An exposed leucine near the start of a helix sits at the centre of this site on a bacterial response regulatory domain-containing protein. The binder is an antibody Fv. All structures and binding outcomes here are predictions, with no experimental measurements behind them.

Target: MEKALSTGIERILFVDDEMLLVTLGKQMLEPLGYEVTTRTSSIEALELFKAHPNRFDLVMTDMTMPNLPGDELALKIAEIRPGIPVILCTGFSHKITEEKAKEMGINAFLLKPILKGVMAETVRRVLDEKD

Starting design: VH: EVQLVESGGGLVQPGGSLRLSCAASGYTIDYYFMNWVRQAPGKGLEWVGDITPFEDKTNYNQNFKDRFTISRDKSKNTAYLQMNSLRAEDTAVYYCARLNIDENFSIYLDYWGQGTLVTVSS VL: DIQMTQSPSSLSASVGDRVTITCRASESVKYYGFDVLNWFQQKPGKAPKLLIYSASNLQSGVPSRFSGSGSGTDFTLTISSLQPEDFATYYCHQFMFPPGAFGQGTKVEIK

Modelled complex:
Amino acid sequence: MEKALSTGIERILFVDDEMLLVTLGKQMLEPLGYEVTTRTSSIEALELFKAHPNRFDLVMTDMTMPNLPGDELALKIAEIRPGIPVILCTGFSHKITEEKAKEMGINAFLLKPILKGVMAETVRRVLDEKD
Amino acid sequence: EVQLVESGGGLVQPGGSLRLSCAASGYTIDYYFMNWVRQAPGKGLEWVGDITPFEDKTNYNQNFKDRFTISRDKSKNTAYLQMNSLRAEDTAVYYCARLNIDENFSIYLDYWGQGTLVTVSS
Amino acid sequence: DIQMTQSPSSLSASVGDRVTITCRASESVKYYGFDVLNWFQQKPGKAPKLLIYSASNLQSGVPSRFSGSGSGTDFTLTISSLQPEDFATYYCHQFMFPPGAFGQGTKVEIK
């Protein structure tokens, strides 16, 4: 018997320049109880965050995006709100230490294509660890 | 059950305008791309354009840019195709179709309406 | 934009024949390892009906005589033993790269 997926009530900013992927992310996370705001522009996501720095409990961002890559977005967001959890979504396996990830402000990585079970567990873990 | 019903087709003169409706039931249109696809008599399927979920961004086949506008009204669960400056070659059956997406990137048009005929003739 | 080319444009066949239709994309339709390529059947006066999704997956309710194969740019729809209800027009389709694209269609007619 498989366990039920982890749920929550937290507010998530989900950023990916591909509309199909932000649609899928919202479809996977909102049934779990999260409030998901999506942006397909990293610049627009940063502007939203600057305007509302306390609106979100977690940022999930794609790595490769035009104009402002996800790791740079994460750094700029951390300058505005230190300690906000960030999950980086990438198409490649990363060989990076936990120390290097912490320096980048990255709390976890998700490999694309993102499976629902993996996403639910990772989001819950990262949110539970932020305290 | 999911259903899509097109309406608003008919006879119109060249240069005229017509608005097609795609009424959805059995699901909420906010979460899905909605596509318009047409088929001229005896011809193949031609993608006209789509509207994205949430942000309502639109994409068009370049052949229709500046003449056709896709929109939707979430309160009526209905999508629209506004067609302007109609030409004889715009004569076709117009379908709306919903895009399915899942985590395995199964990406396809899963539900179609029955189509509505637009005839552009003098 | 990705161009989708089907071959042949039409064919005549008898009940029981094996029918093969090909679809070639001008660029790969692979997305994170998945072939985003679909096959539709359309009968006169009716909307298209999905047969195969993601190159090779049979949609629910579609007879097992239909199968899809191929990857990347080259795809094939096969009907292993043609039935009277299979005389129709078949389209390949991909969505991942706006604008969405259909092949020009293959009409399968009774001989």

Numbering is sequential along each chain, not by an antibody scheme. That leucine, target L20, initially meets heavy-chain F33 and I101 and light-chain F95 and M96. Each step modifies the current lead, the best design so far.

## Step 1: heavy-chain F54V

Per the predictions, heavy-chain F54V appears to boost binding. In CDR-H2, phenylalanine lies against target T23 and K26, whereas valine meets M19, V22 and T38, a largely nonpolar patch that may suit its compact shape. The substitution is kept.

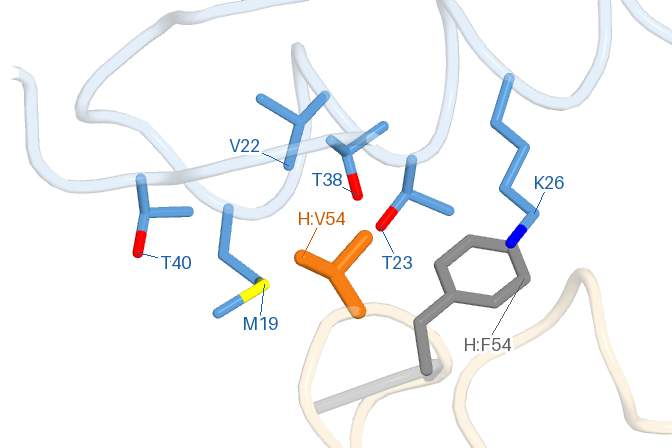
Heavy-chain F54V, with the old side chain gray, the new one orange, and target M19, V22, T23, K26 and T38 blue. Here and below, any dashes link polar atoms that lie close in one sampled model; only those that persist from model to model count as bonds in the text.

## Step 2: heavy-chain L99A

Heavy-chain L99A gives a far looser predicted binder than the current lead. This CDR-H3 leucine only grazes target L20, yet with alanine no reliable complex emerges. Leucine may support the loop's shape, and it stays.

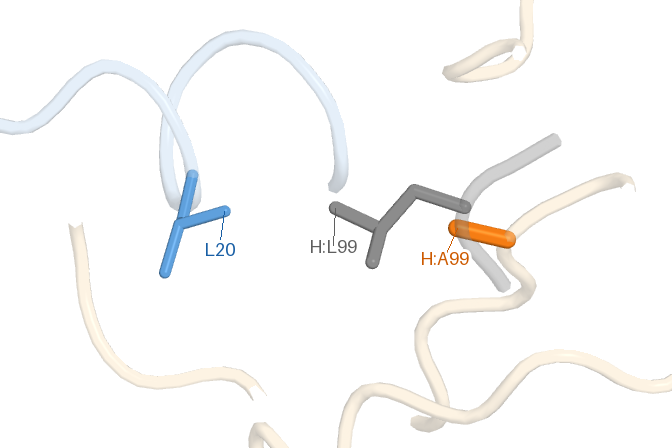
Heavy-chain L99A beside target L20.

## Step 3: heavy-chain D30Y and F33G, light-chain F34W

Put simply, heavy-chain D30Y and F33G with light-chain F34W are expected to make the binder stick much less tightly. The variant cannot be placed with confidence and is dropped. Glycine removes a ring covering target M19, L20 and T23, while the other substitutions add bulk near K26 and P113. Any could contribute.

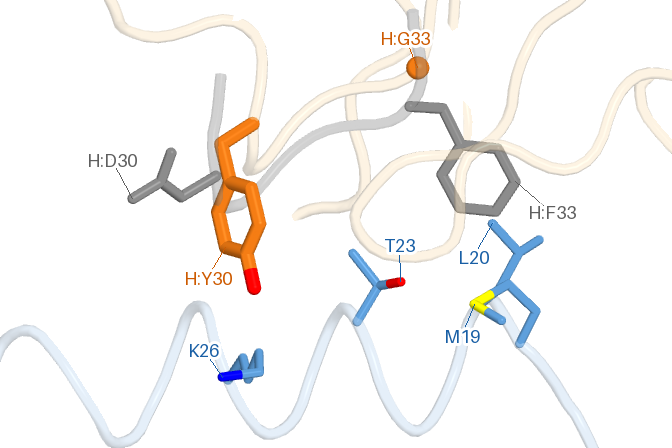
Heavy-chain F33G and D30Y with target M19, L20, T23 and K26.

## Step 4: heavy-chain Y32Q and E55N, light-chain F34M

With heavy-chain Y32Q and E55N plus light-chain F34M, modelled binding is far worse. Heavy-chain E55 hydrogen-bonds to target T40 in the current lead, while the two aromatics brush target Q27 and P113. The variant has no dependable binding geometry to show which loss matters, and it is discarded.

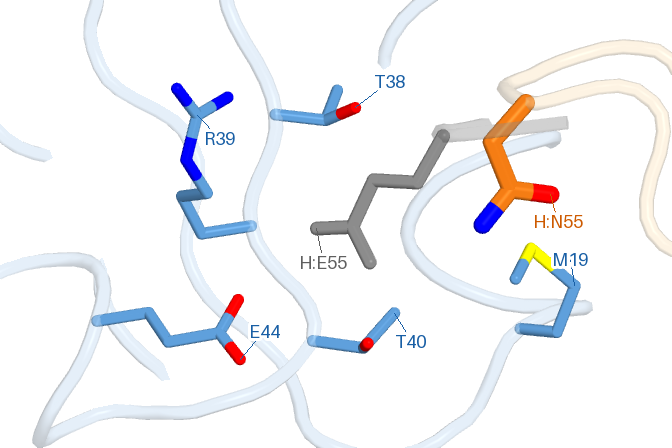
Heavy-chain E55N near target R39, T40 and E44.

## Step 5: heavy-chain F105Y

The heavy-chain F105Y variant's predicted affinity rises above the current lead's. The CDR-H3 ring keeps target L21, L24 and P113 and adds K112, while light-chain Y32 gains target G91. Tyrosine plausibly suits a hydrophobic patch with a polar rim, and it carries forward.

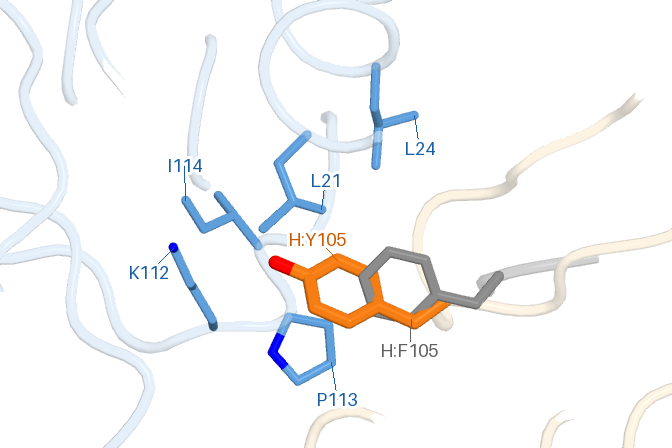
Heavy-chain F105Y with target L21, L24, K112 and P113.

## Step 6: heavy-chain V54I and I101T

As computed, heavy-chain V54I with I101T appears to compromise binding severely. Heavy-chain I54 trades target M19 and V22 for K26. Heavy-chain T101 keeps target L24 and hydrogen-bonds to Q27 but loses L20. Reduced hydrophobic burial at either position may outweigh the new polar bonds. Neither is kept.

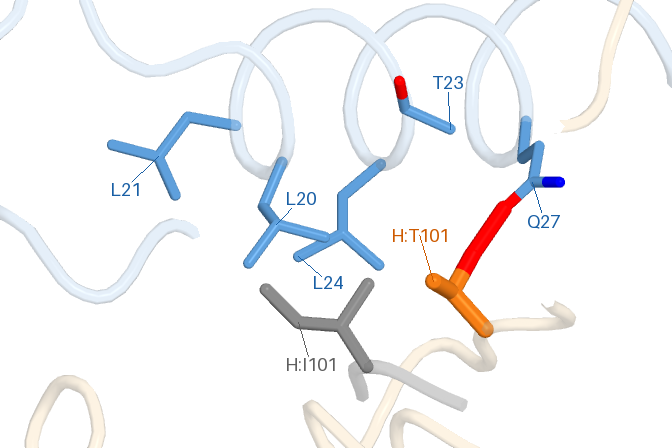
Heavy-chain I101T with target L20, L24 and Q27.

## Step 7: heavy-chain Y31F

Heavy-chain Y31F yields a looser predicted binder than the current lead. This CDR-H1 residue keeps its backbone hydrogen bond to target Q27 but loses its packing there and its bond to E30. CDR-H3 contacts also shift, so the missing hydroxyl may not be the whole cause. Tyrosine stays.

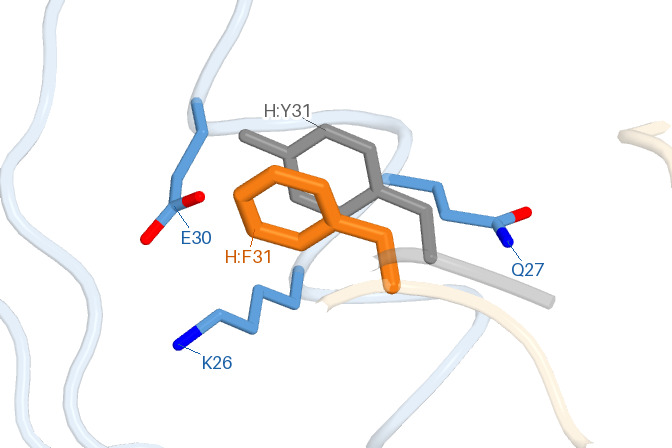
Heavy-chain Y31F with target K26, Q27 and E30.

## Step 8: heavy-chain Y31W

Heavy-chain Y31W is expected to make the binder stick less tightly. Tryptophan preserves both hydrogen bonds and reaches target P31 but, like phenylalanine, no longer rests against Q27. Fit against that glutamine may matter more than bonding to target E30. The current lead stands.

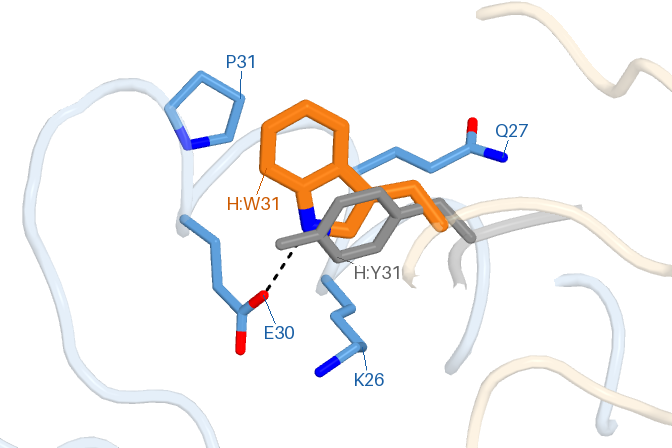
Heavy-chain Y31W with target K26, Q27, E30 and P31.

## Step 9: heavy-chain Y31K, T52Q and Y105K

For heavy-chain Y31K, T52Q and Y105K together, computed binding is far worse. No convincing complex forms, and all are dropped. One lysine replaces a ring against target L21, L24 and P113, the other brings positive charge near K26, and glutamine lengthens a side chain touching M19. Each is a plausible cost.

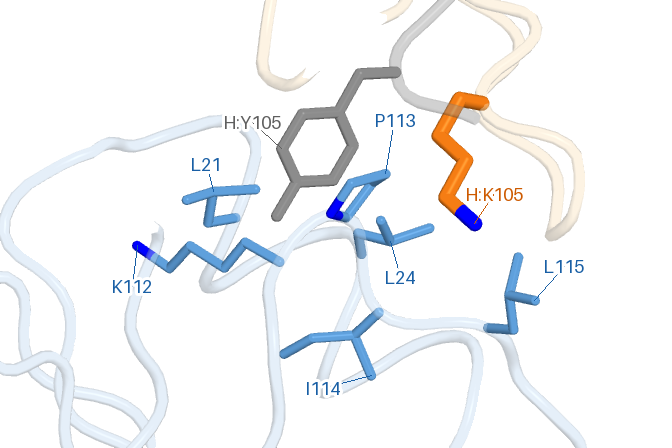
Heavy-chain Y105K with target L21, L24, K112 and P113.

## Step 10: light-chain Y31W

The light-chain Y31W variant's predicted affinity stays about level with the current lead's. Either CDR-L1 ring hydrogen-bonds to target E18 and covers L21. Gains at target L20, T23 and T40 may offset losses at K112, L115 and K116. The substitution is not adopted.

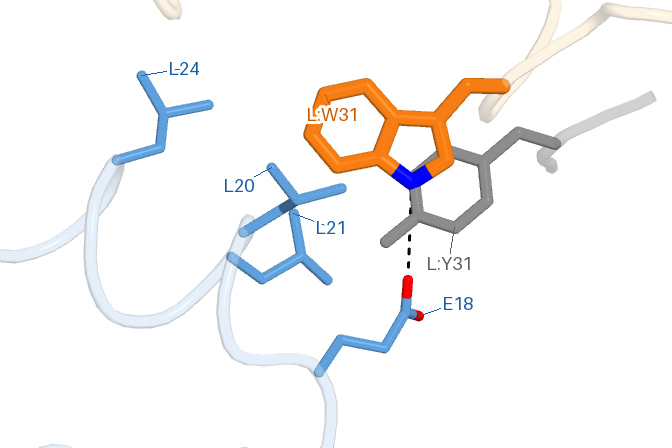
Light-chain Y31W with target E18, L20 and L21.

## Step 11: light-chain Y32H

Per the modelling, light-chain Y32H appears to boost binding. In CDR-L1, histidine keeps the hydrogen bond to target E18 and settles against it, giving up L21, G91 and K112. The smaller polar ring may suit the glutamate, though the contacts do not clearly explain the gain. It is kept.

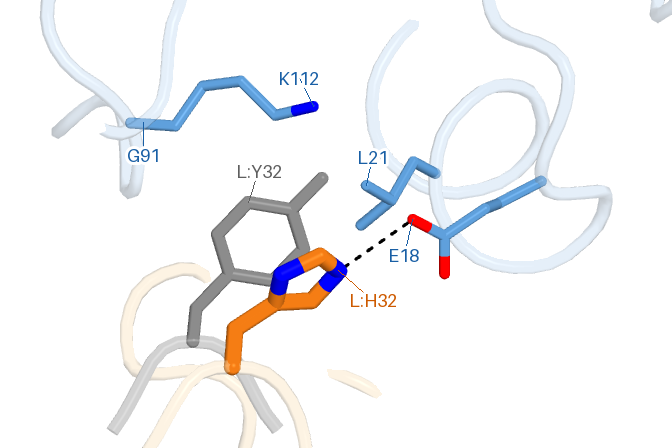
Light-chain Y32H with target E18, L21, G91 and K112.

## Step 12: heavy-chain Y32T and L99V

Heavy-chain Y32T with L99V produces a much looser predicted binder. The original residues only skim target Q27 and L20, and their replacements make no lasting contact. Heavy-chain Y31 also loses its backbone bond to target Q27, suggesting disturbed loop support. The pair is dropped.

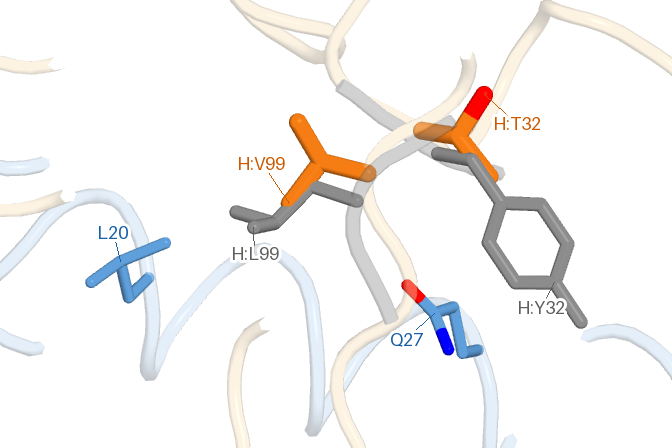
Heavy-chain Y32T and L99V with target L20 and Q27.

## Step 13: heavy-chain Y32R, T52V and L99Y

Together, heavy-chain Y32R, T52V and L99Y are expected to make the binder stick far less tightly. Threonine rests on target M19 in the current lead, and the other two hardly reach the target. The variant lacks a trustworthy placement, perhaps because packing within the binder suffers. None carries forward.

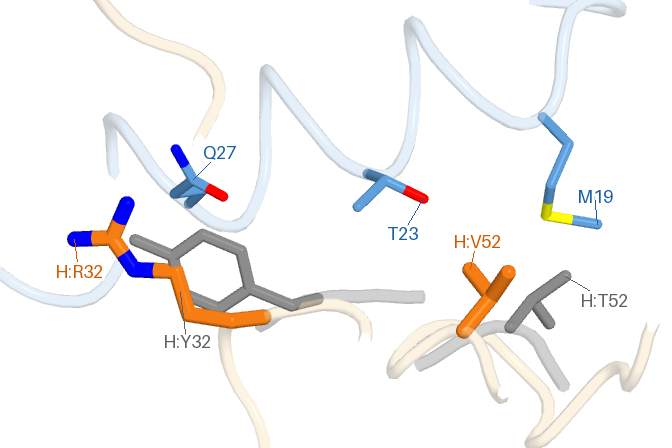
Heavy-chain T52V and Y32R with target M19, T23 and Q27.

## Step 14: heavy-chain Y31L, F33I and I101L

With heavy-chain Y31L, F33I and I101L, the modelled interface binds better. Heavy-chain L31 retains the packing and backbone bond at target Q27 without hydrogen-bonding to E30, so that bond looks dispensable. Heavy-chain I33 recedes from the helix, L101 adds target T23, and heavy-chain D30 gains a salt bridge to target K26, although it also nears the like-charged E30. All three are kept, and the credit is shared.

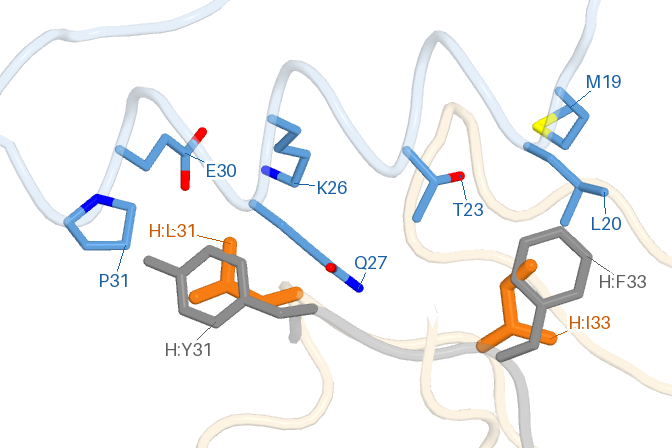
Heavy-chain Y31L and F33I with target L20, T23, K26, Q27 and E30.

## Step 15: light-chain F95T and F97Y

With light-chain F95T and F97Y, predicted affinity rises above the current lead's. In CDR-L3, threonine releases target L20, while tyrosine spans both M19 and L20. Heavy-chain E55 also gains a salt bridge to target R39. Either rearrangement could help, and both substitutions carry forward.

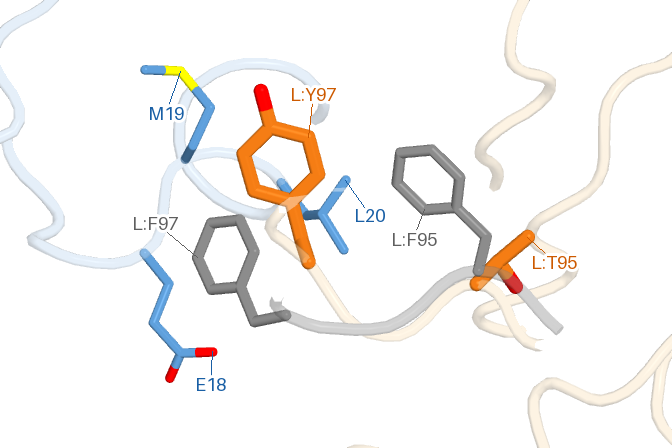
Light-chain F97Y and F95T with target E18, M19 and L20.

## Step 16: heavy-chain I33M

As computed, heavy-chain I33M appears to compromise binding. Methionine presses on target L20, which isoleucine only brushes, but heavy-chain E55 loses its salt bridge to target R39. That loss may outweigh the closer packing. Isoleucine stays.

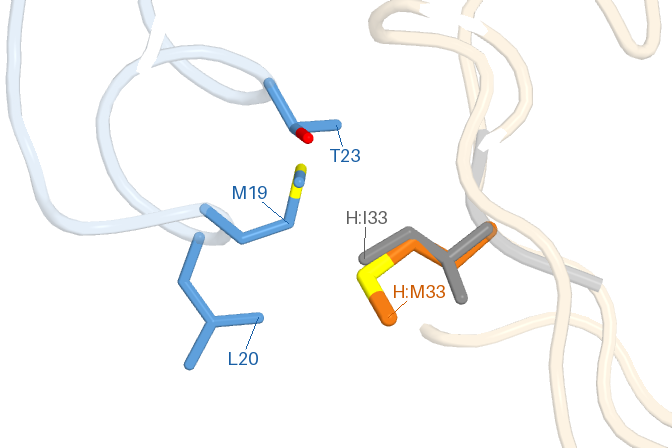
Heavy-chain I33M with target M19, L20 and T23.

## What the target wants

The best design comes from step 15 and is predicted to bind far better than the start. It carries heavy-chain Y31L, F33I, F54V, I101L and F105Y, and light-chain Y32H, F95T and F97Y.

Final design: VH: EVQLVESGGGLVQPGGSLRLSCAASGYTIDLYIMNWVRQAPGKGLEWVGDITPVEDKTNYNQNFKDRFTISRDKSKNTAYLQMNSLRAEDTAVYYCARLNLDENYSIYLDYWGQGTLVTVSS VL: DIQMTQSPSSLSASVGDRVTITCRASESVKYHGFDVLNWFQQKPGKAPKLLIYSASNLQSGVPSRFSGSGSGTDFTLTISSLQPEDFATYYCHQTMYPPGAFGQGTKVEIK

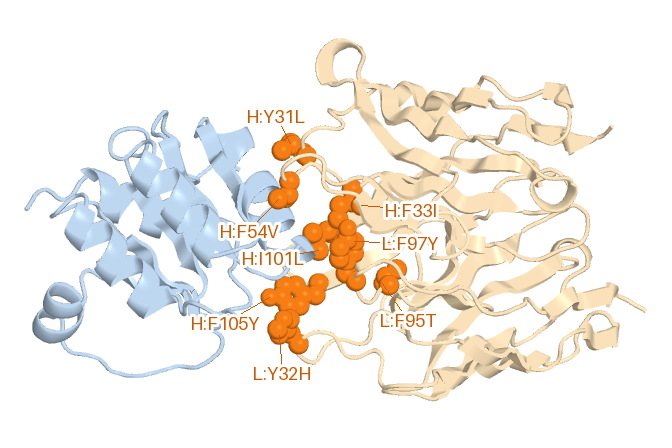
The final complex, with the target pale blue, the binder pale orange and side chains that differ from the start as orange spheres.

The predictions favor nonpolar cover over target M19 to L24: compact valine at heavy-chain 54, an aliphatic residue at heavy-chain 101, and tyrosines at heavy-chain 105 and light-chain 97. At the rim, they favor hydrogen-bond donors at light-chain 31 and 32 for target E18, and close packing of heavy-chain 31 against target Q27. Acids at heavy-chain 30 and 55 pair with target K26 and R39 in the best model.

They disfavor phenylalanine or tryptophan at heavy-chain 31 and methionine at heavy-chain 33. Lysine or threonine over the target's leucines also looks risky, though each appears only in combination. Every variant replacing heavy-chain L99 or Y32 fares far worse, with only L99A tested alone, so slight contact with the target does not make a residue safe to change.